# Reshaping an antibody against an HPF/RaiA family protein

The target is an HPF/RaiA family ribosome-associated protein from Chromatiaceae, possibly a single domain of it.

Target sequence: MSVRISGDMLALDRKIKKRINQLAAALEARFPNQPLEIQARISEEFDQLHGHRVRCELLTVAQERQQVIVREARKQAEEAIDAAFAGLKTKLRRLRTRDLGKQLKQTMLHATGT

Starting antibody Fv: VH: EVQLEQSGAELMKPGASVKISCKATGYNFTRSLFEWIKQRPGHSLEWIGEISLYSDSIYYNEKVKGKVTFTADASSNTAYMQLSSLTSEDSAVYYCARIYASTVYWGQGTTLTVSS VL: DIELTQSPATLSVTPGDSVSLSCRASQSVSNELHWYQQKSHESPRLLIKYASTLMSGIPSRFSGSGSGTDFTLSINSVETEDFGVYFCQQSGSDYSTFGGGTKLDIK

Co-folded model of the target and the binder:
């Protein structure tokens, strides 16, 4: 598992980096047969309704070159990071279930010679 | 506008302690990561560690653990680095750098000379 | 500790020349490699963050490339204001480290 952390200079905060690395490692354990390369972009933003927020954007390419993107923003960096990784986990589970359905369909087509 | 002003040059004897200050002007002192960097004459930069007012965390380079203490005082917008048990190896220019928003602001450096 | 080896130690050029400065890490630092410029008697200035992201206000003649262990800072058509020492810094481990620097001198 590799994770690339970038964005605003806030991404250099070692506590923030440790949290991202911990969550990436946990995600790898959930998907042990799928090498994941995650790009994590941490940035600060201002929202007129919510004020100053931290945005965590996660990008990975799942099996069969499917791009998965999750974006979360919260007042606290750890909350945004936790939410983004939870969302990524959910999307990867959905894609795995869909891919199993596709494999069953392809197997049936192969058996009929089409 | 954000600027960093460090305390002035120090001449110290071996065994003493010194506290270098780094005062930030401008907005949002508490949304900052402060890094401390050492530069000996004719040498490269050496990372000492960081204090984050954003995440309430402190990290020291293992090589300086026990010699260096970071603190900060939000009421005066000032970060501090204390060096203890000074030796001639501590003679250097010390920089603070404030990581804020999308950039890095550097102090002017504080020259420390340790001489018997 | 991750050791950063910069080469060459000194590079003498004429304004208008294009140059490349090398930084090699002893272990992979992914993209967490940053480039600084330090002019005589001044504080360092961040040029490039995360291997290739040019900082605001830095001229477009500066660019960075690389990933893992091998990184390059490129300056197309050096100007007189570019002379100074260039440092790479890694942040990919628990302890940040700096390279030894490359001094860019006028020929």
């Amino acid at each position: 598992m590799s994770v690339r952390i970038s964005g605003d200079m806030l991404a250099l905060d070692r506590k923030i980096k440790k949290r991202i690395n911990q969550l990436a490692a946990a995600l790898e354990a959930r998907f042990p047969n799928q090498p994941l390369e995650i790009q994590a972009r941490i940035s600060e933003e201002f929202d007129q309704l919510h004020g100053h927020r931290v945005r965590c954007e996660l990008l990975t390419v799942a099996q069969e070159r499917q791009q998965v993107i999750v974006r979360e923003a919260r007042k606290q960096a750890e909350e945004a990071i936790d939410a983004a990784f939870a969302g990524l986990k959910t999307k990867l589970r959905r894609l795995r279930t869909r891919d199993l359905g596709k494999q069953l369909k392809q197997t049936m087509l192969h058996a009929t010679g089409t | 506008e954000v600027q960093l002003e460090q305390s002035g040059a120090e001449l110290m004897k071996p065994g003493a302690s010194v506290k270098i200050s780094c005062k930030a002007t401008g907005y949002n002192f508490t949304r900052s990561l402060f890094e401390w960097i050492k530069q000996r004459p004719g040498h490269s930069l050496e990372w000492i560690g960081e204090i984050s007012l954003y995440s309430d965390s402190i990290y020291y380079n293992e090589k300086v653990k026990g010699k260096v203490t970071f603190t900060a005082d939000a009421s005066s917008n000032t970060a501090y680095m204390q060096l203890s048990s000074l030796t001639s190896e501590d003679s250097a220019v010390y920089y603070c750098a404030r990581i804020y928003a999308s950039t890095v602001y550097w102090g002017q450096g504080t020259t420390l000379t340790v001489s018997s | 500790d991750i050791e950063l080896t910069q080469s060459p130690a000194t590079l003498s050029v004429t304004p208008g020349d294009s140059v490349s400065l090398s930084c090699r890490a002893s272990q992979s630092v992914s993209n967490e490699l940053h480039w600084y410029q330090q002019k005589s008697h001044e504080s360092p200035r961040l040029l490039i963050k995360y291997a290739s992201t040019l900082m605001s206000g830095i001229p477009s003649r500066f660019s960075g490339s690389g990933s893992g262990t091998d990184f390059t800072l490129s300056i197309n058509s050096v100007e007189t204001e570019d002379f100074g020492v260039y440092f790479c810094q890694q942040s990919g481990s628990d302890y940040s480290t700096f390279g030894g620097g490359t001094k860019l001198d006028i020929k």

The site runs from an N-terminal strand into a helical stretch bearing nonpolar Met9, Leu10 and Leu12, acidic Asp13, and basic Arg14, Lys15, Lys17 and Lys18. Target residues have no prefix, while H: and L: mark the antibody's heavy and light chains, each numbered sequentially.

Every structure and binding effect here is a computed estimate, plausible but never measured. Each mutant is made from, and compared with, the best design so far, the incumbent.

## 1. H:R31F + L:S91E

H:Arg31 rests against His52, and the backbone of L:Ser91 hydrogen-bonds to Lys17. What happens with phenylalanine and glutamate in their places?

Predicted affinity decreases sharply, and no reliable binding pose emerges. Neither edit can be blamed individually.

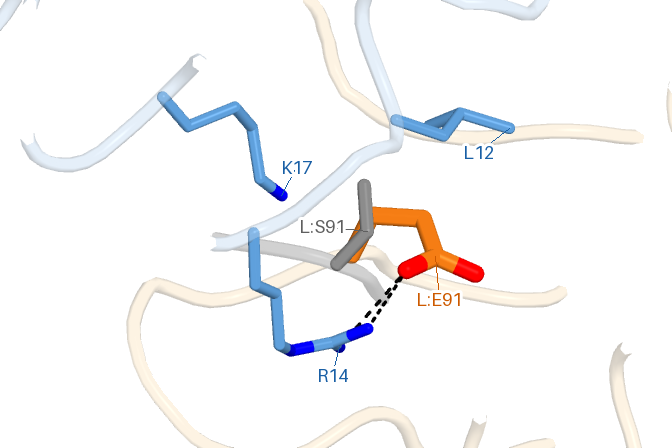
L:S91E with Leu12, Arg14 and Lys17, showing the old side chain in gray, the new in orange and target residues in blue. Dashes in these pictures mark polar contacts in a single prediction; only those that persist from model to model count as bonds in the text.

## 2. H:S52L + L:Y50R

H:Ser52 in CDR-H2 hydrogen-bonds to Asp13, while L:Tyr50 in CDR-L2 lies against Ser6. How do leucine and arginine fare?

This mutant comes out far behind in the prediction, with no dependable pose. Leucine cannot replace serine's hydrogen bond, though the arginine may also contribute.

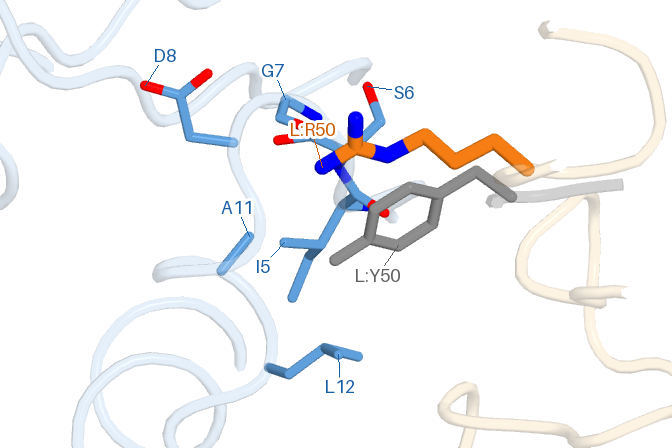
L:Y50R, overlaid on the incumbent's pose, with Ile5, Ser6 and Leu12.

## 3. H:S57I

H:Ser57 in CDR-H2 sits against Lys15. What does a branched, nonpolar side chain do here?

Predicted binding is weaker. Isoleucine only grazes Lys15, and hydrogen bonds from H:Glu50 to Arg14 and H:Ser55 to Lys15 disappear, suggesting that its bulk displaces the loop.

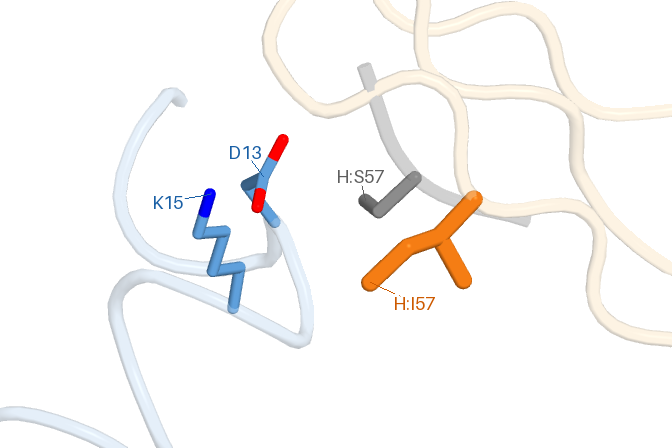
H:S57I beside Asp13 and Lys15.

## 4. L:Y50L + L:S96P

L:Tyr50 contacts Ser6, and L:Ser96 in CDR-L3 brushes Arg14. What if they become leucine and proline?

The predicted loss is large and the pose uncertain. Proline might distort CDR-L3, but its effect cannot be separated from leucine's.

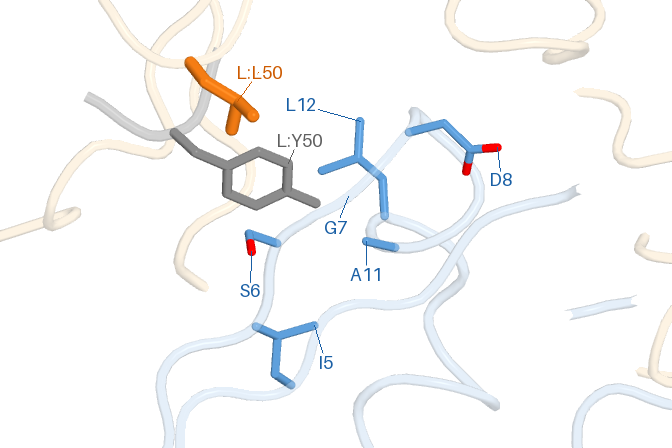
L:Y50L near Ile5, Ser6 and Leu12.

## 5. H:A101G

H:Ala101 in CDR-H3 lightly contacts Asp8, Met9, Leu10 and Glu44. Does its methyl group matter?

Predicted affinity is about the same, so alanine stays. Glycine keeps those light contacts, and the light chain gains others with Ile5 and Leu12. The methyl seems dispensable.

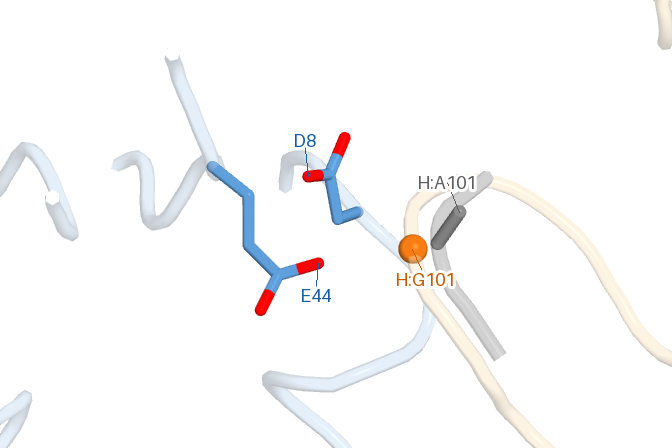
H:A101G with Asp8 and Glu44.

## 6. H:T103D

H:Thr103 in CDR-H3 makes no consistent contact with the target. Does an acid change anything?

The prediction hardly moves, and the incumbent stands. Aspartate skims Met9, apparently finding no partner for its charge.

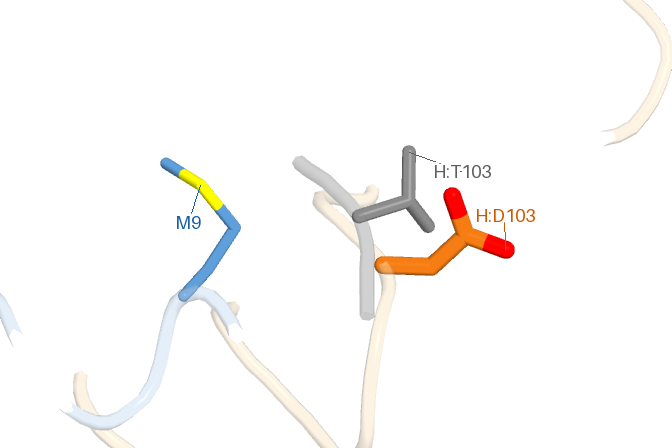
H:T103D near Met9.

## 7. H:R31L

H:Arg31 in CDR-H1 leans on His52. Can leucine do the same job?

The mutant is predicted to bind more weakly. Leucine still meets His52, so the contacts do not explain the loss. Arginine's charge or hydrogen bonding may matter.

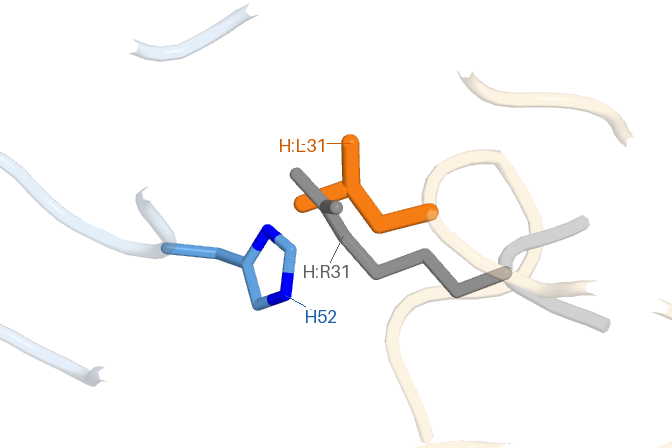
H:R31L beside His52.

## 8. H:Y54G

H:Tyr54 in CDR-H2 nestles among Leu10, Ile16, Val54 and Ala77, hydrogen-bonding to the Ala77 backbone. What follows from removing its side chain?

Predicted binding is far weaker, with no convincing pose. The ring probably anchors the loop in this nonpolar patch, which glycine cannot fill.

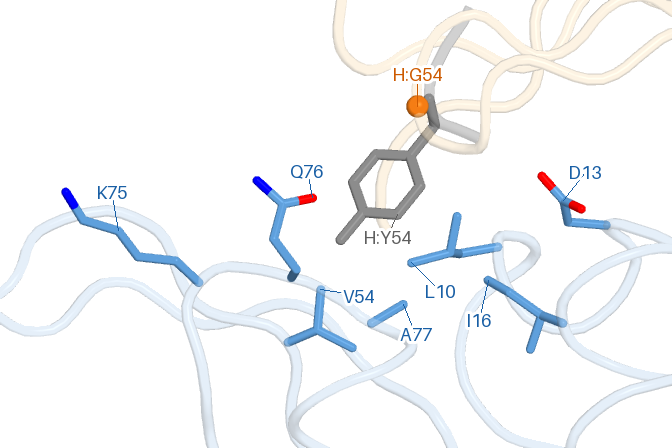
H:Y54G among Leu10, Ile16, Val54 and Ala77.

## 9. L:K49G

Framework residue L:Lys49 hydrogen-bonds to the Gly7 backbone and presses on Met9. How does glycine fare here?

It comes out about level in the prediction, and lysine is retained. Both contacts go, while L:Tyr50 gains one with Leu12, perhaps compensating.

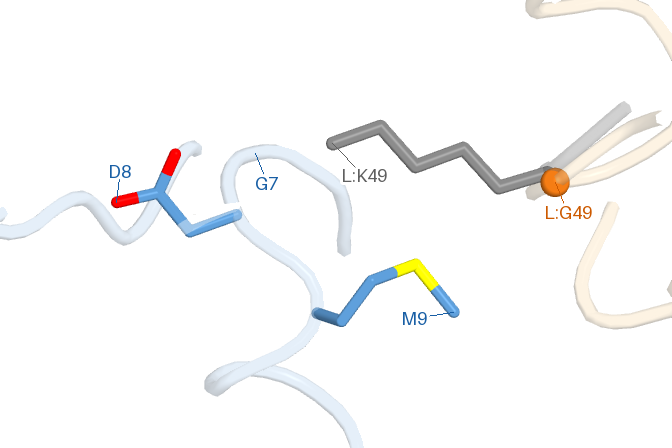
L:K49G with Gly7, Asp8 and Met9.

## 10. H:S52D + L:S30R

H:Ser52 hydrogen-bonds to Asp13, and L:Ser30 in CDR-L1 just reaches Arg4. What if both become charged?

Predicted affinity decreases steeply, leaving no trustworthy pose. Each edit puts a charge near a like charge, so repulsion at either site could be responsible.

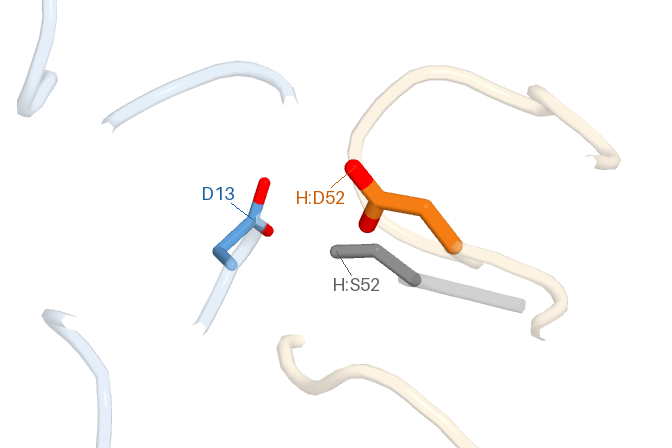
H:S52D, overlaid on the incumbent's pose, beside Asp13.

## 11. L:Y50S

L:Tyr50 lays its ring against Ser6. What does shrinking it to serine do?

Predicted affinity increases, and this mutant becomes the incumbent. Serine only brushes Ile5 and Leu12, but L:Ser30 and L:Asn31 gain hydrogen bonds to the backbones of Val3 and Ile5. Met9 trades contacts with H:Val104, L:Leu46 and L:Lys49 for one with H:Tyr54. Removing the ring may let CDR-L1 settle against the strand.

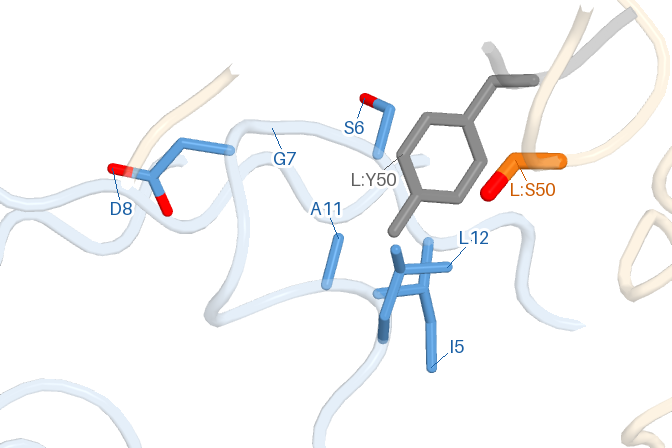
L:Y50S with Ile5, Ser6 and Leu12.

## 12. L:D94S

In this incumbent, L:Asp94 in CDR-L3 forms a salt bridge with Lys18. How does neutral serine compare?

It comes out behind in the prediction. Its backbone hydrogen-bonds to Arg14, but the salt bridge is gone and H:Tyr54 loses Met9. This basic helix probably prefers an acidic partner.

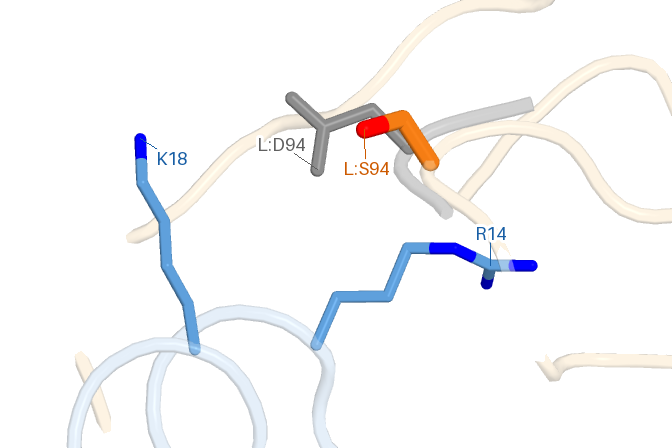
L:D94S near Arg14 and Lys18.

## 13. H:Y54Q

H:Tyr54 now contacts Met9, Leu10 and Ile16. Will glutamine serve?

The result is a predicted loss. Glutamine keeps only Leu10, and H:Ile99 loses Leu12, although L:Lys49 and L:Met55 pick up Met9. As with glycine, reduced nonpolar packing is the likely cause.

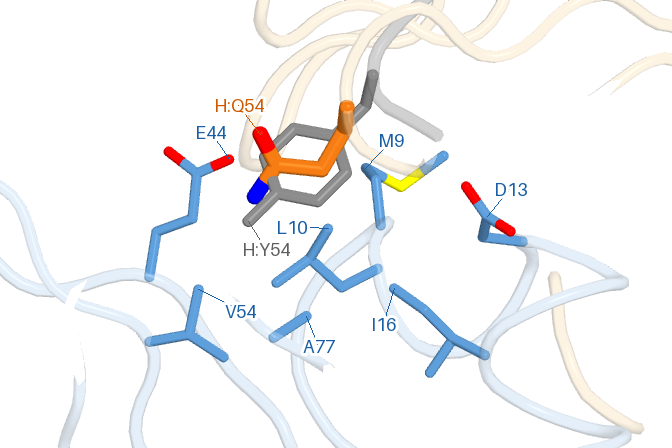
H:Y54Q among Met9, Leu10 and Ile16.

## 14. L:E32Q

L:Glu32 in CDR-L1 lies against Lys17 and forms a salt bridge with it. What happens when the acid becomes an amide?

The mutant is predicted to bind more tightly and takes over as incumbent. Glutamine hydrogen-bonds to both Lys17 and the Ile5 backbone. An amide can donate as well as accept hydrogen bonds, which may let it link helix and strand.

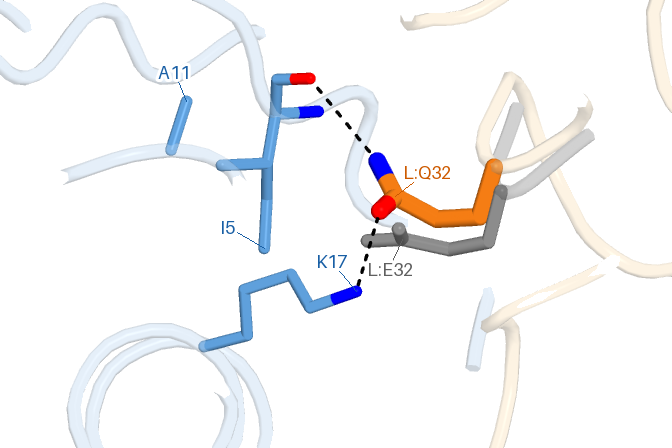
L:E32Q with Ile5, Ala11 and Lys17.

## 15. H:I99L + L:S93M

H:Ile99 in CDR-H3 touches Met9 and Leu12, and the L:Ser93 backbone hydrogen-bonds to Arg14. Where do leucine and methionine take us?

Predicted binding is stronger, and both edits carry forward. Leucine keeps the same partners, methionine merely grazes Arg14, and H:Leu33 gains contact with Asp13. The backbone bonds from L:Ser93 and L:Asp94 to Arg14 are lost. These contacts do not clearly explain the gain, and neither edit can take sole credit.

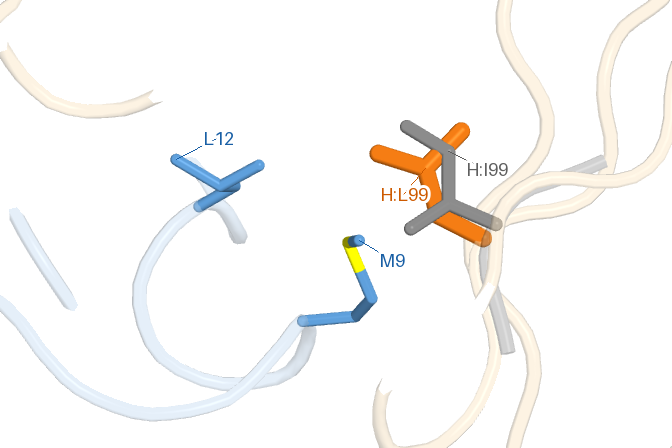
H:I99L beside Met9 and Leu12.

## 16. H:S102A

H:Ser102 in CDR-H3 makes glancing contact with Met9. Does its hydroxyl count?

Predicted binding is essentially unchanged, so serine remains. Alanine only skims Asp8 and Met9, suggesting a peripheral position.

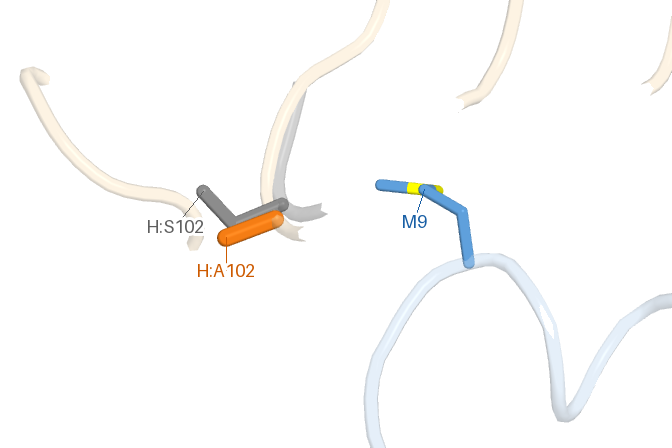
H:S102A near Met9.

## 17. H:A101H

H:Ala101 now shares a backbone-to-backbone hydrogen bond with Met9. What does histidine do here?

Predicted affinity holds about steady, and the incumbent stays. Histidine keeps that bond and adds one to Asp8, perhaps only repaying the cost of shedding water.

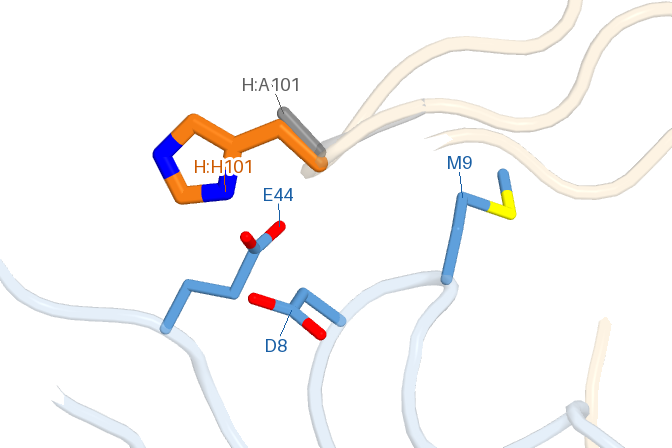
H:A101H with Asp8, Met9 and Glu44.

## What the target wants

The best design carries L:Y50S + L:E32Q + H:I99L + L:S93M and is predicted to bind far more tightly than the starting antibody.

Final sequences: VH: EVQLEQSGAELMKPGASVKISCKATGYNFTRSLFEWIKQRPGHSLEWIGEISLYSDSIYYNEKVKGKVTFTADASSNTAYMQLSSLTSEDSAVYYCARLYASTVYWGQGTTLTVSS VL: DIELTQSPATLSVTPGDSVSLSCRASQSVSNQLHWYQQKSHESPRLLIKSASTLMSGIPSRFSGSGSGTDFTLSINSVETEDFGVYFCQQSGMDYSTFGGGTKLDIK

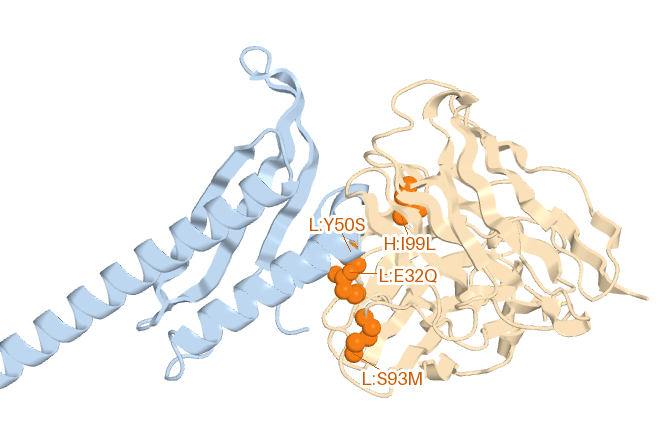
The final complex, with the target pale blue, the antibody pale orange and side chains that differ from the start as orange spheres.

The predictions favor nonpolar cover for Met9, Leu10 and Leu12, supplied by aromatic H:Tyr54 and aliphatic H:Leu33, H:Leu99 and H:Val104. They also favor acids facing the basic helix: L:Asp94 pairs with Lys18, and the untested H:Glu35 and H:Glu50 with Arg14. Small polar H:Ser52, H:Ser55 and H:Ser57 fit beside Asp13 and Lys15, while H:Arg31 meets Glu44 and His52 in the final model.

Along the strand, the modelled preference is for small L:Ser50 and the amide of L:Gln32, with CDR-L1 hydrogen-bonding to the target's backbone. The edits tried from H:Ala101 to H:Thr103, and at L:Lys49, make little predicted difference.

The predictions discourage removing the H:Tyr54 ring, adding bulk at H:Ser57, or neutralizing H:Arg31 or L:Asp94. Replacing H:Ser52 or adding a charge beside a like charge also looks risky, though that evidence comes only from paired edits.